The target is a DUF4440 domain-containing protein from Bacilli.

Target sequence: MIDYEILHLKNEYRVNGDYIKVLHPDFREIGASGRMTTMSDYHGLKLPPSDLEVLDYKVTELSEGCRLSTYTLVDKMDGRKTNRSSIWVTYDNDWKMIFHQGTVVN

Starting antibody Fv, numbered sequentially along each chain: VH: QVQLQQSGPELVRPGVSVKISCKGSGYLTRPFIMHWVKQSHAKSLEWIGVFDTYDDKINYNQKFKGRATMTVDKSSSTAYMELARLTSEDSAIYYCARVLELDLFDYYSMYWGQGTSVTVSS VL: DIVLTQSPASLAVSLGQRATISCRASESLIKSNQHYLNWFQQKPGQPPKLLISAARKRQSGVPARFIGSGSGTDFSLNIHPVEEDDTAMYFCQQYLKEPVTFGGGTKLEIK

The predicted pose of the binder on its target:
């Protein structure tokens, strides 16, 4: 799962918009602000480059074709930490992220 | 491809009100956060307030409280700002600006309308 | 209210040189390791355009020659090398506390 998780963190995929390919059509996210966003909020967006580090990556298989990942994400530009969870499901013979949630660590 | 289209220029007499619209296009069917900003002849920027459609909270700059009224039509993704009891000091360009914050990718952006010129003739 | 003081008010820079724009806040703009300062560019006849959020995070499509820096109360925008297209007004903005406030602006001209 980590190879799938880090695809959206790679600057090549962020800048060209290919990060969206890891998302399931029914994708939802609850951000650190508490706001819910969906796949349509990302349509057509190309992201700026970032300097992010993944720590303590763990995967739990919830059922066949369904996995939970948890990790800490560090933004190396300012040291901001978030704890993150993602739900990955099989879709079209591939893994897609269907849910994501982030929480700020102080 | 977020675009904000504001209503056209206004030329009005002192003492009247104007109501400026700001309509989203593209994929703006979701809750949004809309700011309103005044830009005077000196190019200075002044915040009027914010309407957060996630929780329907409205916060006004104290300088505009009681004169500015912000409303939103969620079904058409259109925000409105009405400014009452206009004087020549209200002659300015008025902008709407939408904040977009997406947590998965640590993304923050602000999209501005083209501006609405308001001229209050003496 | 948080007061933002920009300097200089006007700046003329030769093509290819460095432009430095300063923004000082009347109180710290840091909360939870995040800097609540934005930089905007405004070309004549256009709305402001967000260049940099969180003091140093460039927006999508903004060239690498635009660099935001600083912490606490003291922030700067550096443009190097300066290009002809950079002729504009530049504003800092804080969004830590309401009312949201802006710096007075800096006019950048290319000699």
């Amino acid at each position: 799962m980590i190879d799938y998780e880090i695809l959206h963190l790679k600057n090549e995929y962020r800048v060209n918009g290919d990060y969206i390919k890891v998302l399931h059509p029914d994708f939802r996210e609850i951000g650190a602000s508490g706001r819910m966003t969906t796949m349509s909020d990302y349509h057509g967006l190309k992201l700026p480059p970032s300097d992010l580090e993944v720590l303590d990556y763990k995967v739990t298989e919830l059922s066949e074709g369904c996995r939970l990942s948890t990790y800490t994400l560090v933004d190396k530009m300012d040291g901001r930490k978030t704890n993150r969870s993602s739900i990955w499901v099989t879709y079209d013979n591939d893994w897609k992220m269907i849910f994501h949630q982030g929480t700020v660590v102080n | 491809q977020v675009q904000l289209q504001q209503s056209g220029p206004e030329l009005v007499r002192p003492g009247v009100s104007v109501k400026i619209s700001c309509k989203g296009s593209g994929y703006l069917t979701r809750p949004f956060i809309m700011h309103w900003v005044k830009q005077s002849h000196a190019k200075s920027l002044e915040w009027i307030g914010v309407f957060d459609t996630y929780d329907d909270k409205i916060n006004y700059n104290q300088k505009f409280k009681g004169r500015a009224t912000m409303t939103v039509d969620k079904s058409s993704s259109t925000a409105y700002m009405e400014l009452a009891r206009l004087t020549s000091e209200d002659s300015a360009i008025y902008y709407c600006a939408r904040v977009l914050e997406l947590d998965l990718f640590d993304y923050y952006s602000m999209y501005w309308g083209q501006g609405t010129s308001v001229t209050v003739s003496s | 209210d948080i007061v933002l003081t920009q300097s200089p008010a006007s700046l003329a820079v030769s093509l290819g040189q460095r432009a430095t724009i300063s923004c000082r806040a009347s109180e710290s703009l840091i909360k939870s390791n995040q800097h609540y300062l934005n930089w905007f560019q405004q070309k004549p006849g256009q709305p402001p355009k967000l260049l940099i959020s969180a003091a140093r995070k460039r927006q999508s499509g903004v060239p690498a020659r635009f660099i935001g820096s600083g912490s606490g109360t003291d922030f700067s925008l550096n443009i190097h090398p300066v290009e002809e297209d950079d002729t504009a007004m530049y504003f800092c903005q804080q969004y830590l506390k309401e009312p949201v406030t802006f710096g007075g602006g800096t006019k950048l001209e290319i000699k």

All structures and binding changes described here are computational predictions rather than experimental observations.

## Step 1: Serine to asparagine

What does light-chain S32N do in CDR-L1? Predicted affinity stays about level, so the starting design remains the reference. Serine and asparagine both hydrogen-bond to target Asn106, which suggests that either small polar side chain can serve.

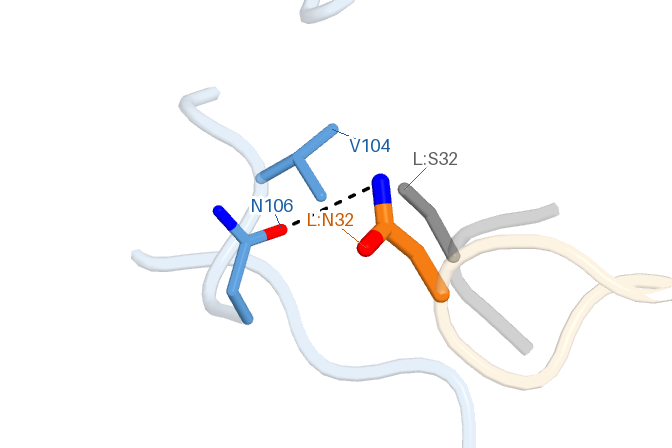
Light-chain S32N near target Val104 and Asn106, with the old side chain gray, the new one orange and target residues blue. Here and below, any dashes link polar atoms that lie close in one sampled model; the text goes by what most predictions agree on, which may be fewer bonds.

## Step 2: Neighbors in CDR-H3

How do heavy-chain D103I and L104N fare together? Predicted affinity falls, and the reference stands. Asp103 has a salt bridge to target Arg84, while Leu104 nestles among target His8, Phe27, Met97 and His100. The variant cannot be placed reliably, so its contacts are unknown, but losing a charge pair and putting an amide in a largely hydrophobic pocket could both be costly.

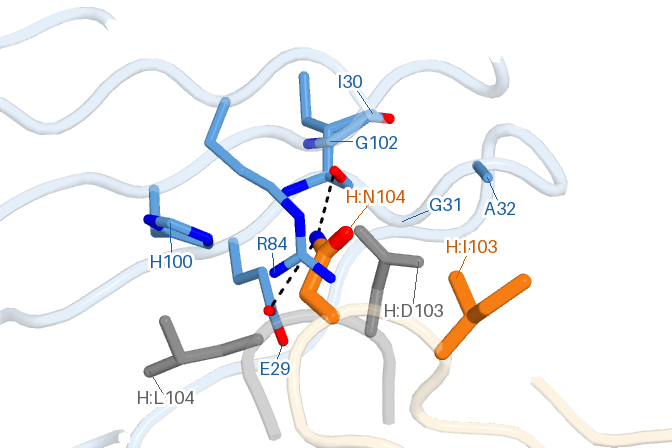
Heavy-chain D103I and L104N with target Glu29, Ala32, Arg84 and His100.

## Step 3: Glutamine and glycine

What follows from heavy-chain Y54Q and L100G? By the model, the pair is far less likely to bind, and it is dropped. Tyr54 in CDR-H2 lies against target Arg35, and Leu100 in CDR-H3 only grazes the target. No dependable bound structure emerges. Removing the ring may weaken the arginine contact, and glycine may loosen the loop.

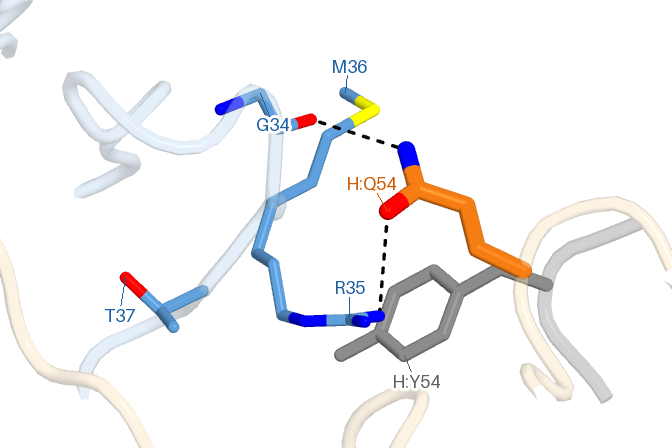
Heavy-chain Y54Q beside target Arg35, Met36 and Thr37.

## Step 4: A larger ring

Does heavy-chain Y27W in CDR-H1 make a difference? Predicted affinity hardly moves, and the reference keeps tyrosine. Tyr27 touches and hydrogen-bonds to target His43, whereas tryptophan only brushes target Asp41. The histidine contact therefore seems dispensable.

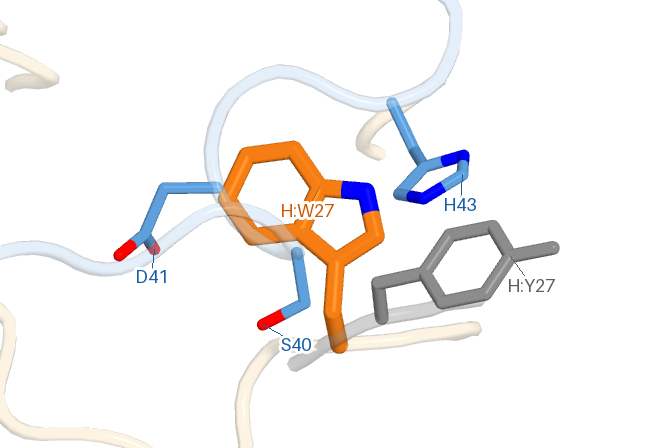
Heavy-chain Y27W near target Ser40, Asp41 and His43.

## Step 5: Branched side chains

What happens with heavy-chain L100I and F105V in CDR-H3? Predicted affinity rises sharply, and this becomes the reference. Val105 keeps the phenylalanine's contacts with target His8, Tyr19, Tyr42 and Leu47, along with its backbone hydrogen bond to target Arg14. Ile100 makes no lasting contact.

Elsewhere, heavy-chain Tyr54 gains contact with target Met36 and Thr37, while heavy-chain Asp106 loses its salt bridge to target Arg80. These shifts do not clearly explain the gain. The two beta-branched residues may favor the loop's bound shape, but neither can be credited alone.

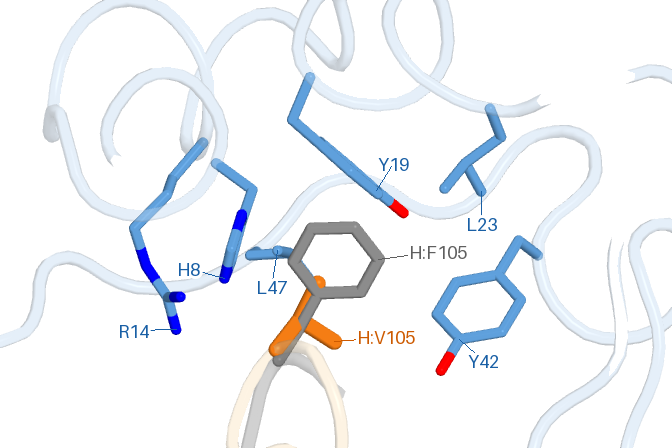
Heavy-chain F105V among target His8, Arg14, Tyr19, Tyr42 and Leu47.

## Step 6: Aspartate to serine

How does heavy-chain D106S compare? The design is more likely to bind, by the model, and takes over as the reference. Asp106 sits close to another negative charge, target Asp75. Serine only skims target Arg14, Leu52, Leu73 and Arg84, so the benefit probably comes from relieving repulsion.

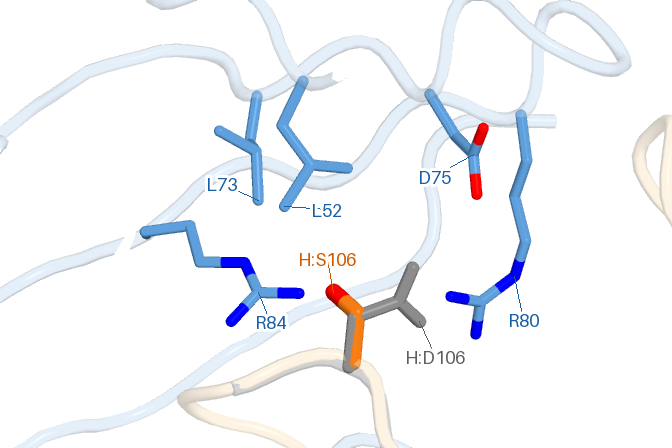
Heavy-chain D106S with target Leu52, Leu73, Asp75, Arg80 and Arg84.

## Step 7: Tryptophan and aspartate

What is the effect of heavy-chain L102W with V105D? Predicted affinity falls steeply, and neither mutation is kept. Leu102 fits against target Thr37, Asp41 and Tyr42, and Val105 against target Tyr19, Tyr42 and Leu47. The variant's placement is too uncertain to give new contacts. Tryptophan may crowd the first site, and aspartate may pay heavily for burying its charge in the second.

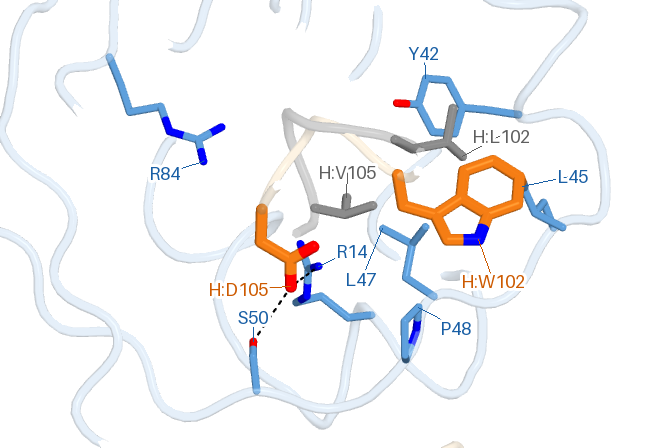
Heavy-chain L102W and V105D near target Arg14, Tyr42, Leu45 and Leu47.

## Step 8: Glutamine and alanine

Where do heavy-chain E101Q and V105A lead? The model makes binding much less likely, so the reference holds. Glu101 forms a salt bridge with target Arg35, which neutral glutamine scarcely reaches. Ala105 still meets target Tyr42 and Leu47 but loses Tyr19. Heavy-chain Asp103 and Leu104 also give up bonds to target Arg84. Lost charge pairing and an underfilled pocket may both contribute.

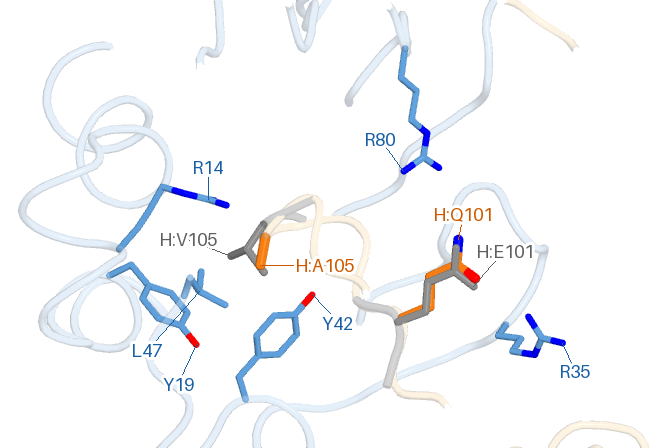
Heavy-chain E101Q and V105A with target Tyr19, Arg35, Tyr42 and Leu47.

## Step 9: Tyrosine and glycine

What comes of heavy-chain V105Y with light-chain K57G? There is a large fall in predicted affinity, and the reference is unchanged. Tyr105 keeps the valine's contacts, reaches target Leu9 and hydrogen-bonds to target His8. In CDR-L2, Gly57 loses the lysine's salt bridges to target Asp75 and Asp78 and its contact with Met77. Those losses are a plausible cause, though the bulky tyrosine could share the blame.

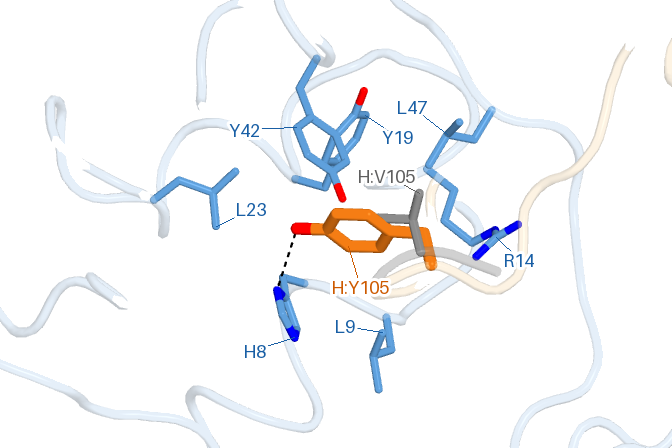
Heavy-chain V105Y among target His8, Leu9, Tyr19, Tyr42 and Leu47.

## Step 10: CDR-H1 and CDR-L1

How does the design respond to heavy-chain R30S and light-chain Q34Y? Predicted affinity rises, making this the new reference. Ser30 stays against target Ser40 and Asp41, without the arginine's hydrogen bond and salt bridge to them. Tyr34 gives up the glutamine's hydrogen bond to target Arg80 but lies against both Arg80 and Asp78.

Hydrogen bonds also appear from light-chain Tyr36 to target Arg80 and from heavy-chain Ser106 to target Asp75. A closer fit in this region may explain the gain, although the two mutations are not tested apart.

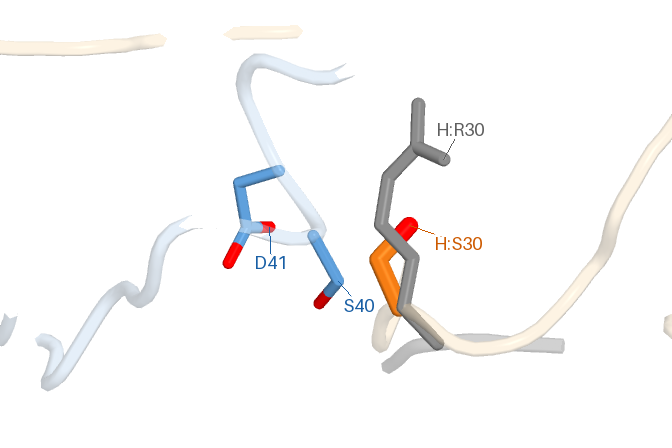
Heavy-chain R30S beside target Ser40 and Asp41.

## Step 11: Serine and leucine

Do heavy-chain T29S and light-chain R58L matter? By the model, the design is about as likely to bind as the reference, which stays. Before and after, heavy-chain position 29 only grazes target Ser40, and light-chain position 58 only grazes target Met77. Such marginal contacts probably leave little to gain or lose.

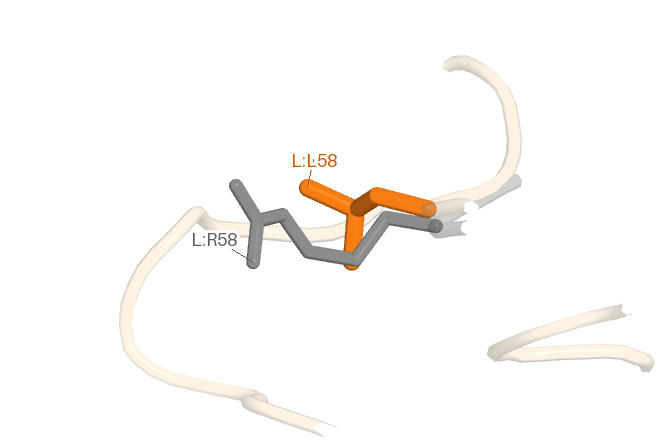
Light-chain R58L, with no target residue close enough to be drawn.

## Step 12: Lysine to arginine

What does light-chain K57R change? Predicted affinity falls, so lysine is retained. Arginine preserves the salt bridges to target Asp75 and Asp78 but loses the lysine's close fit against Met77 and Asp78. Some heavy-chain contacts slip too, including that of Leu104 with target Leu23. Shape appears to matter here as well as charge.

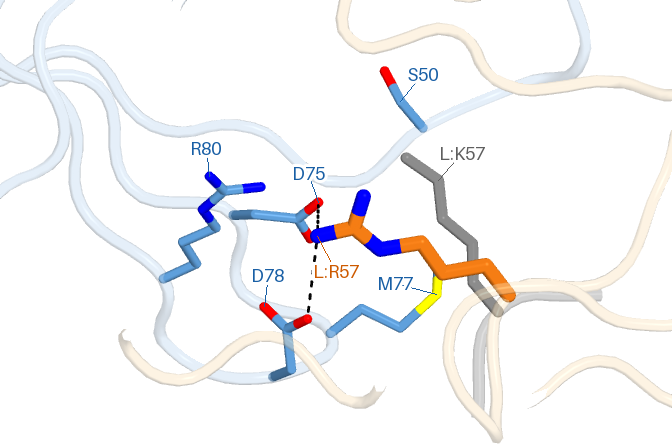
Light-chain K57R with target Asp75, Met77 and Asp78.

## Step 13: Threonine to serine

What does heavy-chain T29S do alone? It leaves predicted affinity essentially unchanged and is not adopted. Both residues merely brush target Ser40, and neighboring heavy-chain Ser30 loses its contact there at no evident cost. This suggests that step 11 does not conceal two opposing effects.

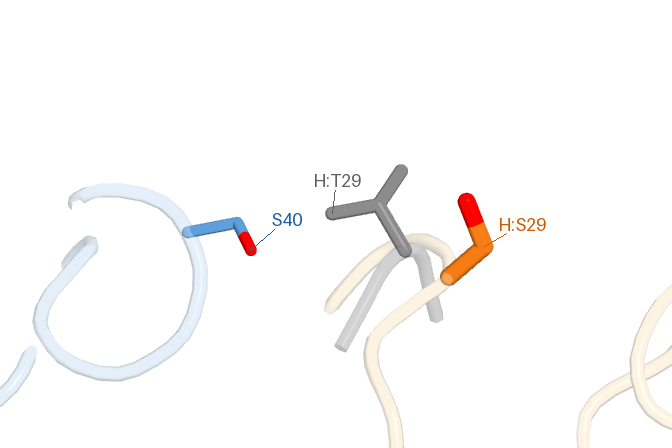
Heavy-chain T29S near target Ser40.

## Step 14: Two arginines

How do heavy-chain D103R and Y107R perform? The variant is far less likely to bind, by the model, and is set aside. Asp103 hydrogen-bonds to the backbone of target Ala32. Arg103 makes other contacts but brings positive charge close to target Arg80 and Arg84.

Arg107 hydrogen-bonds to target Ser50, yet abandons the tyrosine's hydrophobic contacts with target Leu45, Leu47 and Pro48 and approaches target Arg14. The antibody also shifts on the target. Charge repulsion and lost hydrophobic contact are both likely contributors.

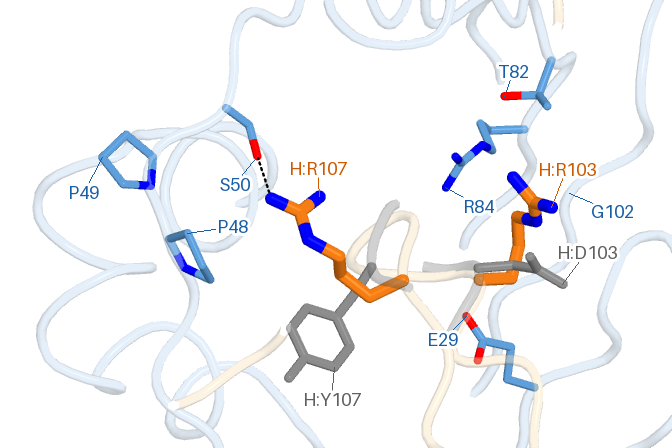
Heavy-chain D103R and Y107R with target Glu29, Pro48, Ser50 and Arg84.

## Step 15: Two tyrosine positions

What results from heavy-chain Y54L and light-chain Y36E? Predicted affinity falls, and both tyrosines stay in the reference. Tyr54 rests against target Arg35 and Thr37 and hydrogen-bonds to Asp41, while leucine only skims Arg35 and Met36. Glu36 loses the tyrosine's hydrogen bond to target Arg80 and forms no stable replacement, despite its opposite charge. The salt bridge from heavy-chain Glu101 to target Arg35 also disappears. Either ring may supply reach that its substitute lacks.

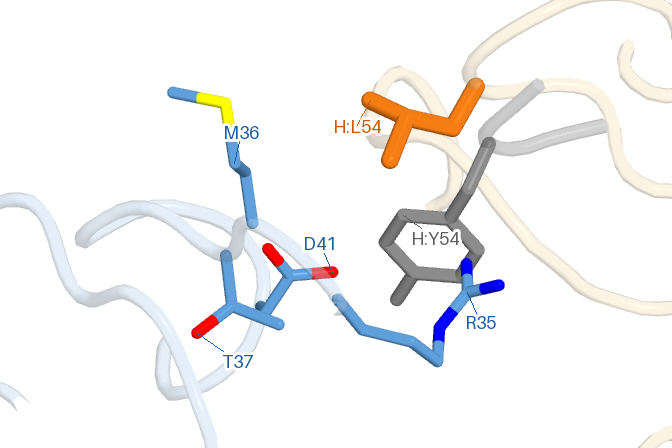
Heavy-chain Y54L beside target Arg35, Met36, Thr37 and Asp41.

## Step 16: Threonine and glycine

What do heavy-chain S30T and D52G bring? By the model, binding becomes less likely, and the reference stands. Thr30 keeps the serine's contact with target Ser40 but not Asp41. Gly52 in CDR-H2 loses the aspartate's salt bridge to target Arg35, and heavy-chain Glu101 loses its own as well. The weakened hold on that arginine is the likelier cause, though it is not isolated.

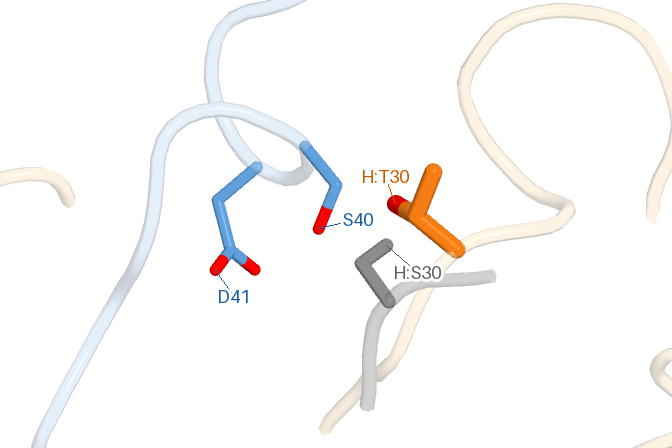
Heavy-chain S30T near target Ser40 and Asp41.

## What this target wants

The best design is the reference from step 10, carrying heavy-chain R30S, L100I, F105V and D106S with light-chain Q34Y. Its predicted affinity is far above that of the start, and its interface is modelled with confidence.

Final sequence: VH: QVQLQQSGPELVRPGVSVKISCKGSGYLTSPFIMHWVKQSHAKSLEWIGVFDTYDDKINYNQKFKGRATMTVDKSSSTAYMELARLTSEDSAIYYCARVIELDLVSYYSMYWGQGTSVTVSS VL: DIVLTQSPASLAVSLGQRATISCRASESLIKSNYHYLNWFQQKPGQPPKLLISAARKRQSGVPARFIGSGSGTDFSLNIHPVEEDDTAMYFCQQYLKEPVTFGGGTKLEIK

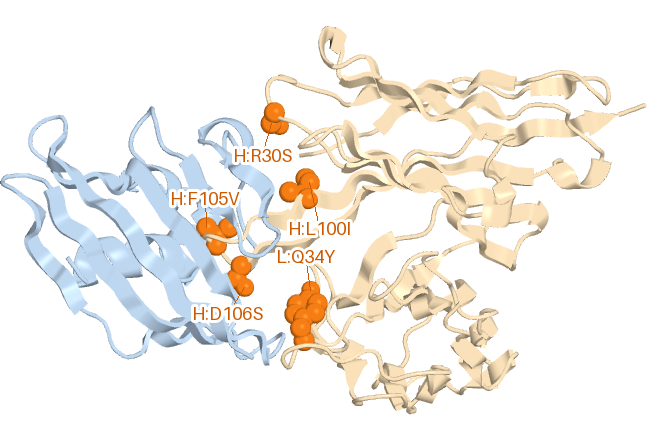
The whole final complex, with the target pale blue, the binder pale orange and side chains that differ from the start as orange spheres.

The predictions favor a hydrophobic CDR-H3 core. Heavy-chain Leu102, Leu104 and Val105 surround target Tyr42, with Leu104 reaching the pocket at target Phe27 and Met97, while heavy-chain Tyr107 covers target Leu45, Leu47 and Pro48. Valine at heavy-chain 105, together with isoleucine at 100, is the best-scoring combination tried.

Around that core, they favor matched charges: acidic heavy-chain Asp52 and Glu101 for target Arg35, and light-chain Lys57 for target Asp75 and Asp78. Heavy-chain 106 is better as neutral serine than as aspartate. Tyrosines suit heavy-chain 54, beside target Arg35, and light-chain 34 and 36, beside target Arg80. Heavy-chain 27 and 29 and light-chain 32 and 58 tolerate the substitutions tried.

The model disfavors arginine at light-chain 57. It also disfavors variants that put polar or charged groups in the hydrophobic core, strip away salt bridges, or replace heavy-chain Asp103 and Tyr107 with positive charges facing the target's arginines. These last warnings come from paired mutations, so the share of each residue remains an inference.